# Fitting an antibody to a DUF3850 domain-containing protein

This site on a DUF3850 domain-containing protein posed a mixed chemical problem: hydrophobic and aromatic side chains on its strands lay beside acidic and basic groups. A binder had to cover the former while giving the latter partners or access to water. All structures and binding outcomes here were computed, and would need testing by experiment.

Target sequence: MSNTVHKKILPEYFDLVKKGIKKFELRKDEDDIQVNDFLVLDEWNGKEYTGRYVAEQVVYVLRNASQYGLMEGYCIIGFY

Starting antibody Fv: VH: QVQLQQWGAGLLKPSETLSLTCGVYGESLSKDRWSWVRQPPGKRLEWIGEILNLRFINYHPSLKSRVTISLDMSKNQFSLNLTSVTAADTAVYFCARLDQDGELEDYPWGQGTLVTVSS VL: DIQMTQSPSFVSASVGDRVTITCRASQGIYKFLAWYQQKPGKAPKLVIYAASNLQSGVPSRFSGSGSGTEFTLTISSLQPEDFATYYCQHDGYYTSFGQGTKLEIK

The two are predicted to dock like this:
């Protein structure tokens, strides 16, 4: 069964994800997100949620890649 | 121009399953928010749930245990099932394409289906 | 959950009047609020999107304003065909509608 993970996203990056230009997120690996989970990005302007959201199905998660410069405890979440 | 047509049985007994289908014409089911909304007689509109981007299904928490929204891409349709109905589920049910920010040219609604749950 | 509260619940007005309806969100929603018009027995029809943008085919006597938590719909010169119930709507993660404002002609 797939899970749904919510994260805040600033408006600049929200627009890129919505347009299909930005297909990844760099995040602290605190939710154990997996391939086929949904990443729900709730637009937050720094003061409040705007109410907009996108939902992206996860296709790949890069973990344990400090040798490539990814800070320990972080992951890169790729989605469709 | 996109048009929505909906169909399904309008008279149910308590404990039955409500089943409605919405056909989308003039455009394929893609990218958008395809929603079900209901309106009990004389009351406000109530959002039931939606399919976003053909993959993400989101339900109102109060209905999540009884509701299933699904799609059939080959027929360009999406459907609503609501199990274990009671008189409180009597309403006009609409399918709709809803707007977050107005980027689409239109936001059609289905014609509505009165669903009555008898005693 | 974002709650949408409209006021007034009911307006009685004459043809030619200026009518203003308000909607309050329980949390900030920036400008992403829509206004719908619904006549008895019909599906709702979009009037205003993103707080202030007039939907195509809607008369220019309709206007919207606001941001954050407070929004208004204004009809500058009420016509007989404007007799309807008006709903505000926020299309967030859980979409929500206001309780409606019924506009009646005196």
């Amino acid at each position: 069964m797939s899970n749904t993970v919510h994260k805040k996203i600033l408006p600049e990056y929200f627009d890129l994800v919505k347009k299909g230009i930005k297909k990844f997120e760099l995040r602290k690996d605190e939710d154990d997100i997996q391939v086929n989970d949904f990443l729900v990005l709730d637009e937050w302007n720094g003061k409040e949620y705007t109410g907009r959201y996108v939902a992206e199905q996860v296709v790949y998660v890069l973990r344990n890649a400090s040798q490539y410069g990814l800070m320990e405890g972080y992951c890169i979440i790729g989605f469709y | 121009q996109v048009q929505l047509q909906q169909w399904g049985a309008g008279l149910l007994k308590p404990s039955e399953t409500l089943s409605l289908t919405c056909g989308v014409y003039g455009e394929s089911l893609s990218k958008d928010r395809w929603s079900w909304v209901r309106q009990p007689p004389g009351k406000r509109l109530e959002w039931i749930g939606e399919i976003l981007n053909l993959r993400f299904i989101n339900y109102h928490p109060s209905l999540k245990s009884r509701v299933t929204i699904s799609l059939d891409m080959s027929k360009n349709q999406f459907s609503l099932n609501l199990t274990s109905v009671t008189a409180a589920d009597t309403a006009v049910y609409f399918c709709a394409r809803l707007d977050q920010d107005g980027e689409l040219e239109d936001y059609p609604w289905g014609q509505g289906t009165l669903v009555t749950v008898s005693s | 959950d974002i709650q949408m509260t409209q006021s007034p619940s009911f307006v009685s007005a004459s043809v030619g009047d200026r009518v203003t309806i308000t909607c309050r969100a329980s949390q900030g929603i920036y400008k992403f609020l829509a206004w719908y018009q619904q006549k008895p027995g019909k599906a709702p029809k979009l009037v205003i999107y993103a707080a202030s943008n007039l939907q195509s085919g809607v008369p220019s006597r309709f206007s919207g304003s606001g941001s954050g938590t407070e929004f208004t719909l204004t009809i500058s010169s009420l016509q007989p065909e404007d007799f309807a119930t008006y709903y505000c709507q926020h299309d967030g993660y859980y979409t929500s509608f206001g309780q409606g404002t019924k506009l009646e002609i005196k």

HC and LC mark the antibody's heavy and light chains, each numbered sequentially. Residues without a chain label belong to the target.

## Variant 1

The substitution was Y to K at LC position 93, in CDR-L3, where tyrosine lay against H6, V40 and Y53. The target was predicted to be held more weakly. No reliable pose emerged, but a flexible, charged lysine probably suited this largely nonpolar patch poorly.

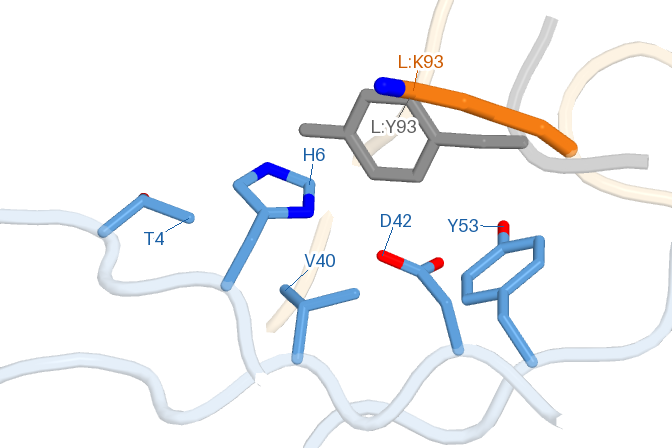
Y to K at LC position 93 near H6, V40 and Y53, with the old side chain gray, the new one orange and target residues blue. These views use one predicted model apiece and draw its polar contacts as dashes; the description keeps to bonds found in a majority of the models.

## Variant 2

R to Q at HC position 55 accompanied Y to P at LC position 93. The CDR-H2 arginine had touched F38, Q57 and Y80, and the tyrosine H6, V40 and Y53. The predicted interface was worse than the running best's. The pose was uncertain, and either substitution could have cost packing.

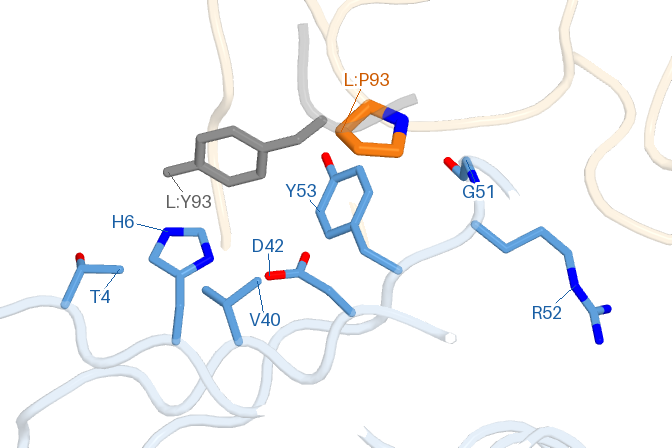
Y to P at LC position 93, near H6, V40 and Y53.

## Variant 3

Y to W at HC position 107, a CDR-H3 site without lasting target contact, came with Y to R at LC position 93, over H6, V40 and Y53. The modelled grip loosened. There was no dependable structure, though the repeated loss of LC Y93 made that substitution the likelier cause.

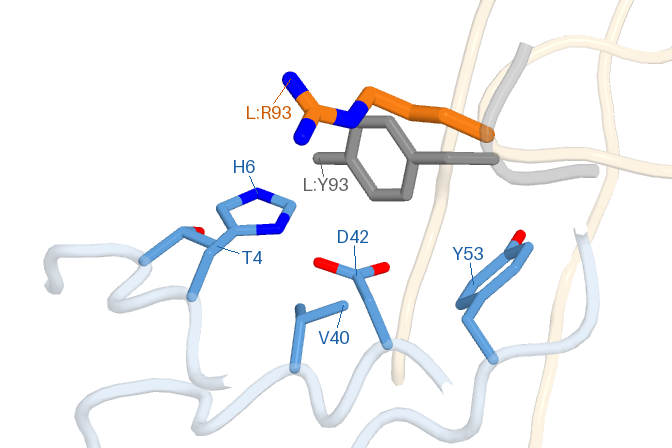
Y to R at LC position 93, near H6, V40 and Y53.

## Variant 4

D to T at HC position 101 was paired with F to W at LC position 32. The CDR-H3 aspartate had formed salt bridges with K18 and R52, while the CDR-L1 phenylalanine rested on T50 and R52. The target was predicted to be held about equally tightly, so neither was kept.

Threonine only packed against R52, tryptophan retained both contacts, and HC N53 gained a hydrogen bond to E56. Gains may have offset the lost salt bridges.

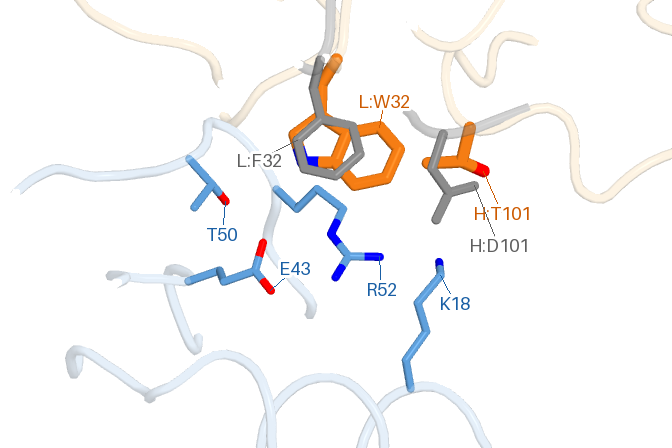
F to W at LC position 32 and D to T at HC position 101, near K18, T50 and R52.

## Variant 5

D to E at HC position 101 lengthened the partner of K18 and R52, while I to N at LC position 29 replaced a CDR-L1 residue grazing Y49 and T50. The predicted interface roughly matched the running best's, and the starting design stayed.

Glutamate kept both salt bridges, suggesting that either acid fitted, and asparagine only brushed E48 and T50. LC G92 gained a backbone hydrogen bond with G51, while HC R55 left Y80.

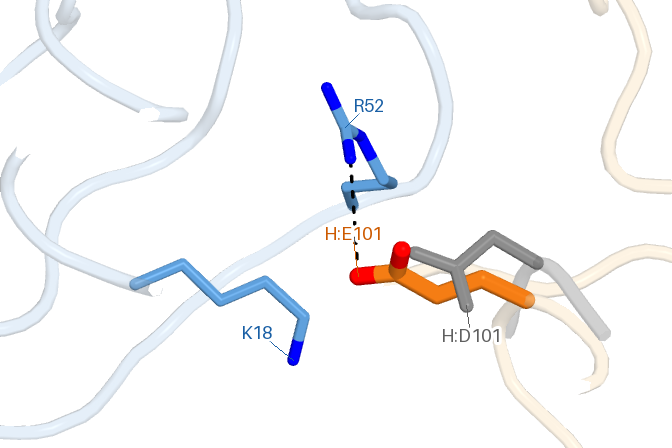
D to E at HC position 101, near K18 and R52.

## Variant 6

Y to D at LC position 30 replaced a CDR-L1 ring resting on T50. The modelled grip tightened, and this became the running best.

Aspartate still touched T50, and added a hydrogen bond to N45 and a backbone hydrogen bond to E48. This polar target loop apparently rewarded hydrogen bonding more than aromatic bulk.

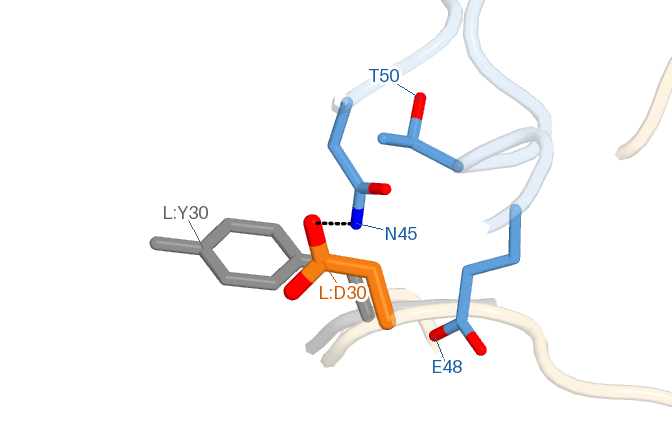
Y to D at LC position 30, near N45, E48 and T50.

## Variant 7

F to L at HC position 56 came with G to R at LC position 92. The CDR-H2 phenylalanine had covered T4, F38, V40, Y53 and A55, while the CDR-L3 glycine skimmed G51 and Y53. The target was predicted to be held more weakly.

The antibody shifted. Leucine met F38, A55, E56 and Q57, and arginine touched H6 and formed a salt bridge with D42. However, HC E50 lost its hydrogen bond to Y53, HC L52 left Y53 and V54, and HC K31 approached the like-charged K23. The disruption, from either substitution, probably outweighed the new contacts.

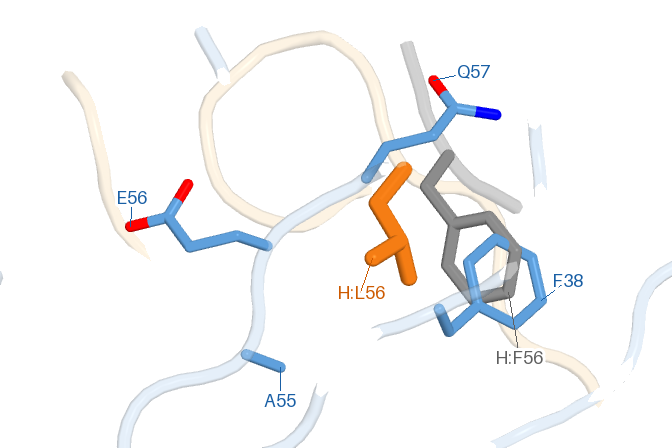
F to L at HC position 56, near F38, A55, E56 and Q57, with the old binder laid onto the new pose.

## Variant 8

D to S at LC position 30 replaced the partner of N45, E48 and T50, and Y to R at LC position 93 replaced the ring on H6, V40 and Y53. The predicted interface was far worse than the running best's. No trustworthy pose resulted, but two separate footholds had plausibly been weakened at once.

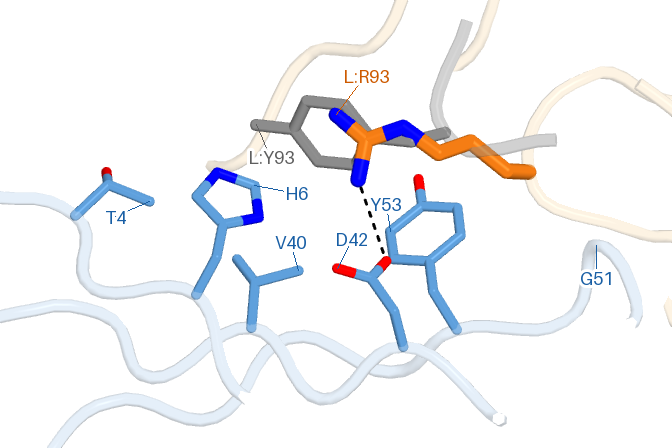
Y to R at LC position 93, near H6, V40, D42 and Y53.

## Variant 9

G to Y at LC position 92 accompanied Y to D at LC position 93. The glycine had grazed G51 and Y53, beside the tyrosine covering H6, V40 and Y53. The modelled grip loosened greatly, with no reliable pose. A ring placed next door apparently could not compensate for an acid at LC position 93, and may itself have crowded the loop.

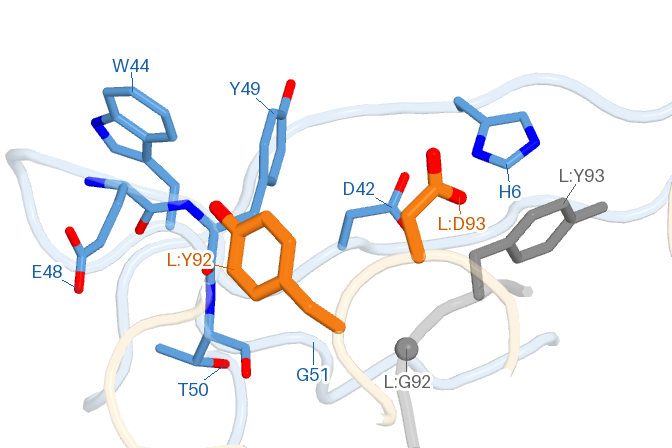
G to Y at LC position 92 and Y to D at LC position 93, laid onto the earlier pose near H6, D42 and G51.

## Variant 10

G to P at HC position 102 came with D to A at LC position 91. The CDR-H3 glycine had made no consistent target contact, and the CDR-L3 aspartate only brushed G51. The target was predicted to be held more tightly, and both substitutions were carried forward.

Neither new residue added contacts. Elsewhere, HC R33 gained a hydrogen bond to the G51 backbone and HC N58 one to Y53, while LC F32 left R52. The benefit was presumably indirect, perhaps from a stiffer loop or the removal of a poorly paired charge.

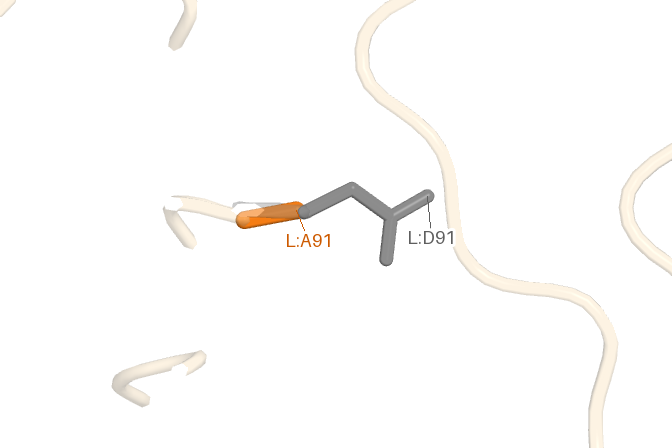
D to A at LC position 91, with no target residue close enough to draw.

## Variant 11

D to Q at HC position 101 was combined with D to Q at LC position 30. The former aspartate had paired with K18, and the latter had hydrogen-bonded to N45 and E48. The predicted interface was far worse than the running best's. Without a dependable pose, lost charge and extra length both remained possible causes.

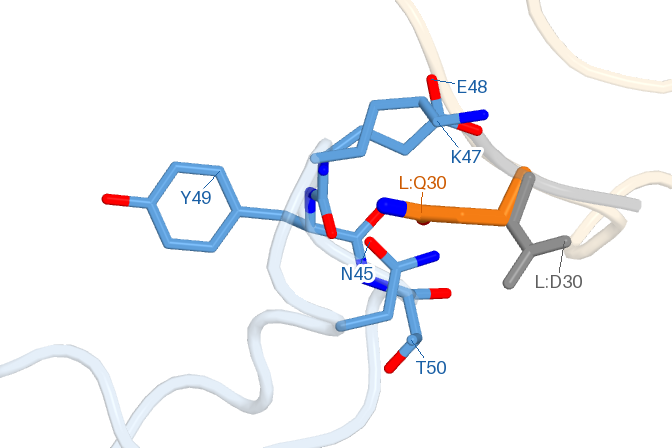
D to Q at LC position 30, laid onto the earlier pose near N45, E48 and T50.

## Variant 12

G to A at LC position 28 replaced a CDR-L1 residue skimming E48 and Y49, while D to S at LC position 30 replaced the partner of N45 and E48. The modelled grip loosened.

Alanine touched E48 and serine T50, but the aspartate's hydrogen bonds vanished, as did those from HC R33 and HC N58. These losses probably outweighed relief from repulsion near E48 and a new salt bridge between HC D99 and K18.

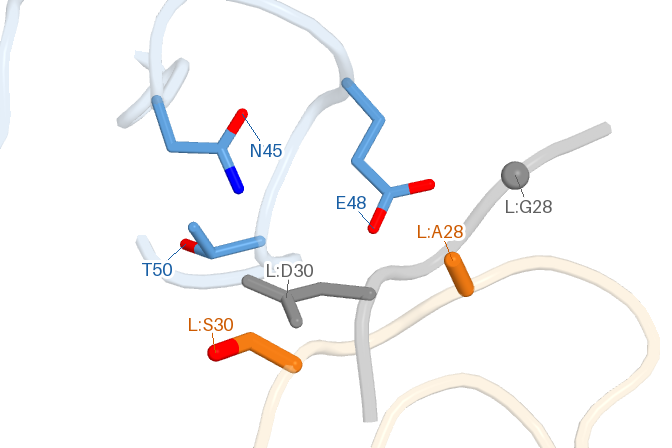
G to A at LC position 28 and D to S at LC position 30, near N45, E48 and T50.

## Variant 13

Y to V at LC position 93 exchanged the ring on H6, V40 and Y53 for a small hydrophobic group. The target was predicted to be held more weakly.

Valine only grazed D42, G51 and Y53, and although some contacts formed elsewhere, HC N58 lost its bond to Y53. Hydrophobicity without the ring's reach seemed insufficient.

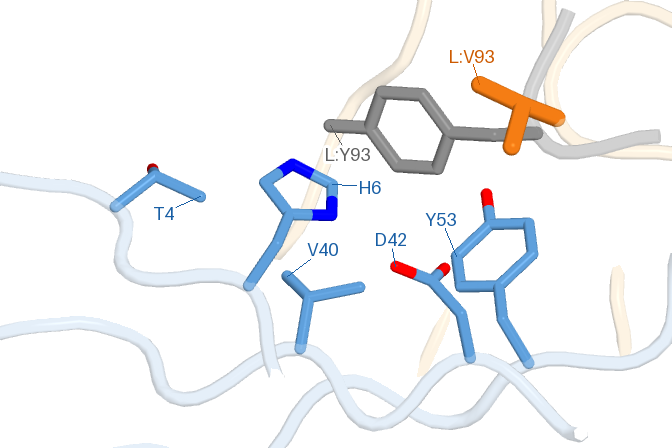
Y to V at LC position 93, near H6, V40 and Y53.

## Variant 14

L to N at HC position 52 accompanied F to Y at LC position 32. The CDR-H2 leucine had rested on Y53 and V54, and the phenylalanine on T50. The predicted interface was better than the running best's, and both were kept.

Asparagine still packed against Y53 and hydrogen-bonded to the backbone of Y53 and A55, while tyrosine reached both T50 and R52. HC N53 gained contacts with V54 and E56, and HC D99 paired with K18. An amide likely suited the strand's available backbone groups, though neither substitution was tested alone.

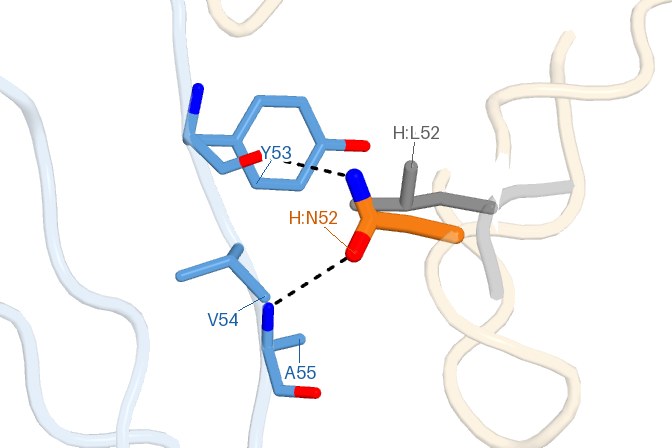
L to N at HC position 52, near Y53, V54 and A55.

## Variant 15

L to F at HC position 29 and K to R at HC position 31 changed two CDR-H1 residues lacking steady target contacts. The modelled grip loosened.

Phenylalanine added no contact. Arginine hydrogen-bonded to the K18 backbone and formed a salt bridge with E56, but sat near K23. Meanwhile HC N52 lost its hold on Y53, and HC N53 left V54. Repulsion and a disturbed CDR-H2 may have cost more than the new bonds supplied.

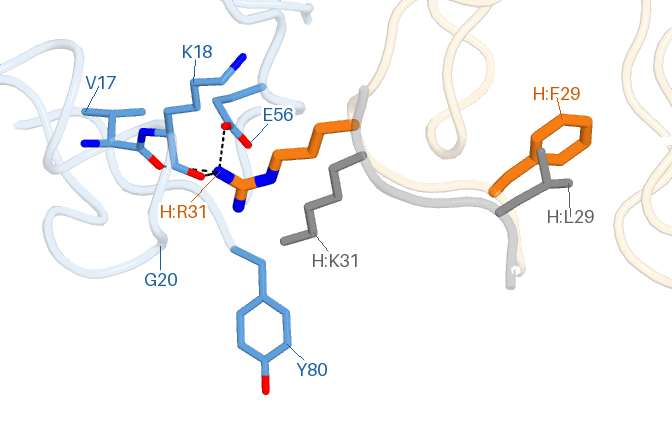
L to F at HC position 29 and K to R at HC position 31, near K18 and E56.

## What the target wanted

Variant 14 was the best design, predicted to bind far better than the start, with moderate confidence in its modelled interface. It carried HC N52, HC P102, LC D30, LC Y32 and LC A91.

Final sequence: VH: QVQLQQWGAGLLKPSETLSLTCGVYGESLSKDRWSWVRQPPGKRLEWIGEINNLRFINYHPSLKSRVTISLDMSKNQFSLNLTSVTAADTAVYFCARLDQDPELEDYPWGQGTLVTVSS VL: DIQMTQSPSFVSASVGDRVTITCRASQGIDKYLAWYQQKPGKAPKLVIYAASNLQSGVPSRFSGSGSGTEFTLTISSLQPEDFATYYCQHAGYYTSFGQGTKLEIK

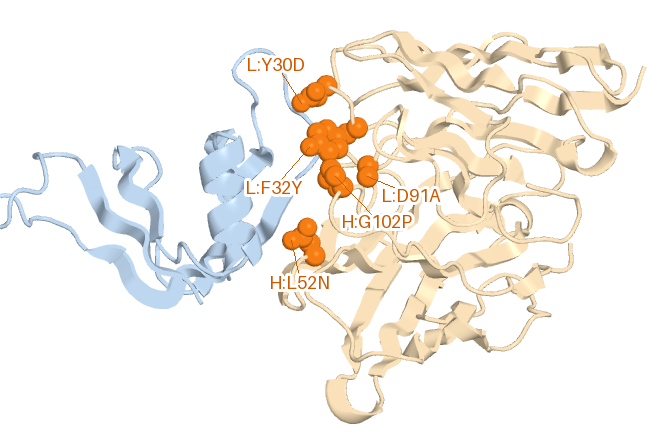
The final complex, with the target pale blue, the binder pale orange and side chains that differ from the start as orange spheres.

The predictions favored aromatic rings at LC Y93 and HC F56 over the strand surface around V40 and Y53. Around them, they favored hydrogen bonds: HC N52 and HC N53 to the strand backbone, HC E50 and HC N58 to Y53, HC R33 to the G51 backbone, and a short acid, LC D30, to the N45 loop. HC D99 and HC D101 met the basic K18 and R52 patch, although variants with glutamate or threonine at HC position 101 held level. LC Y32 covered T50 and R52, while HC P102 and LC A91 seemed to help indirectly as a pair.

The predictions argued against replacing LC Y93 with charged or small residues, giving up the hydrogen bonds of LC D30, or gaining a salt bridge at the expense of CDR-H2's fit along the strand.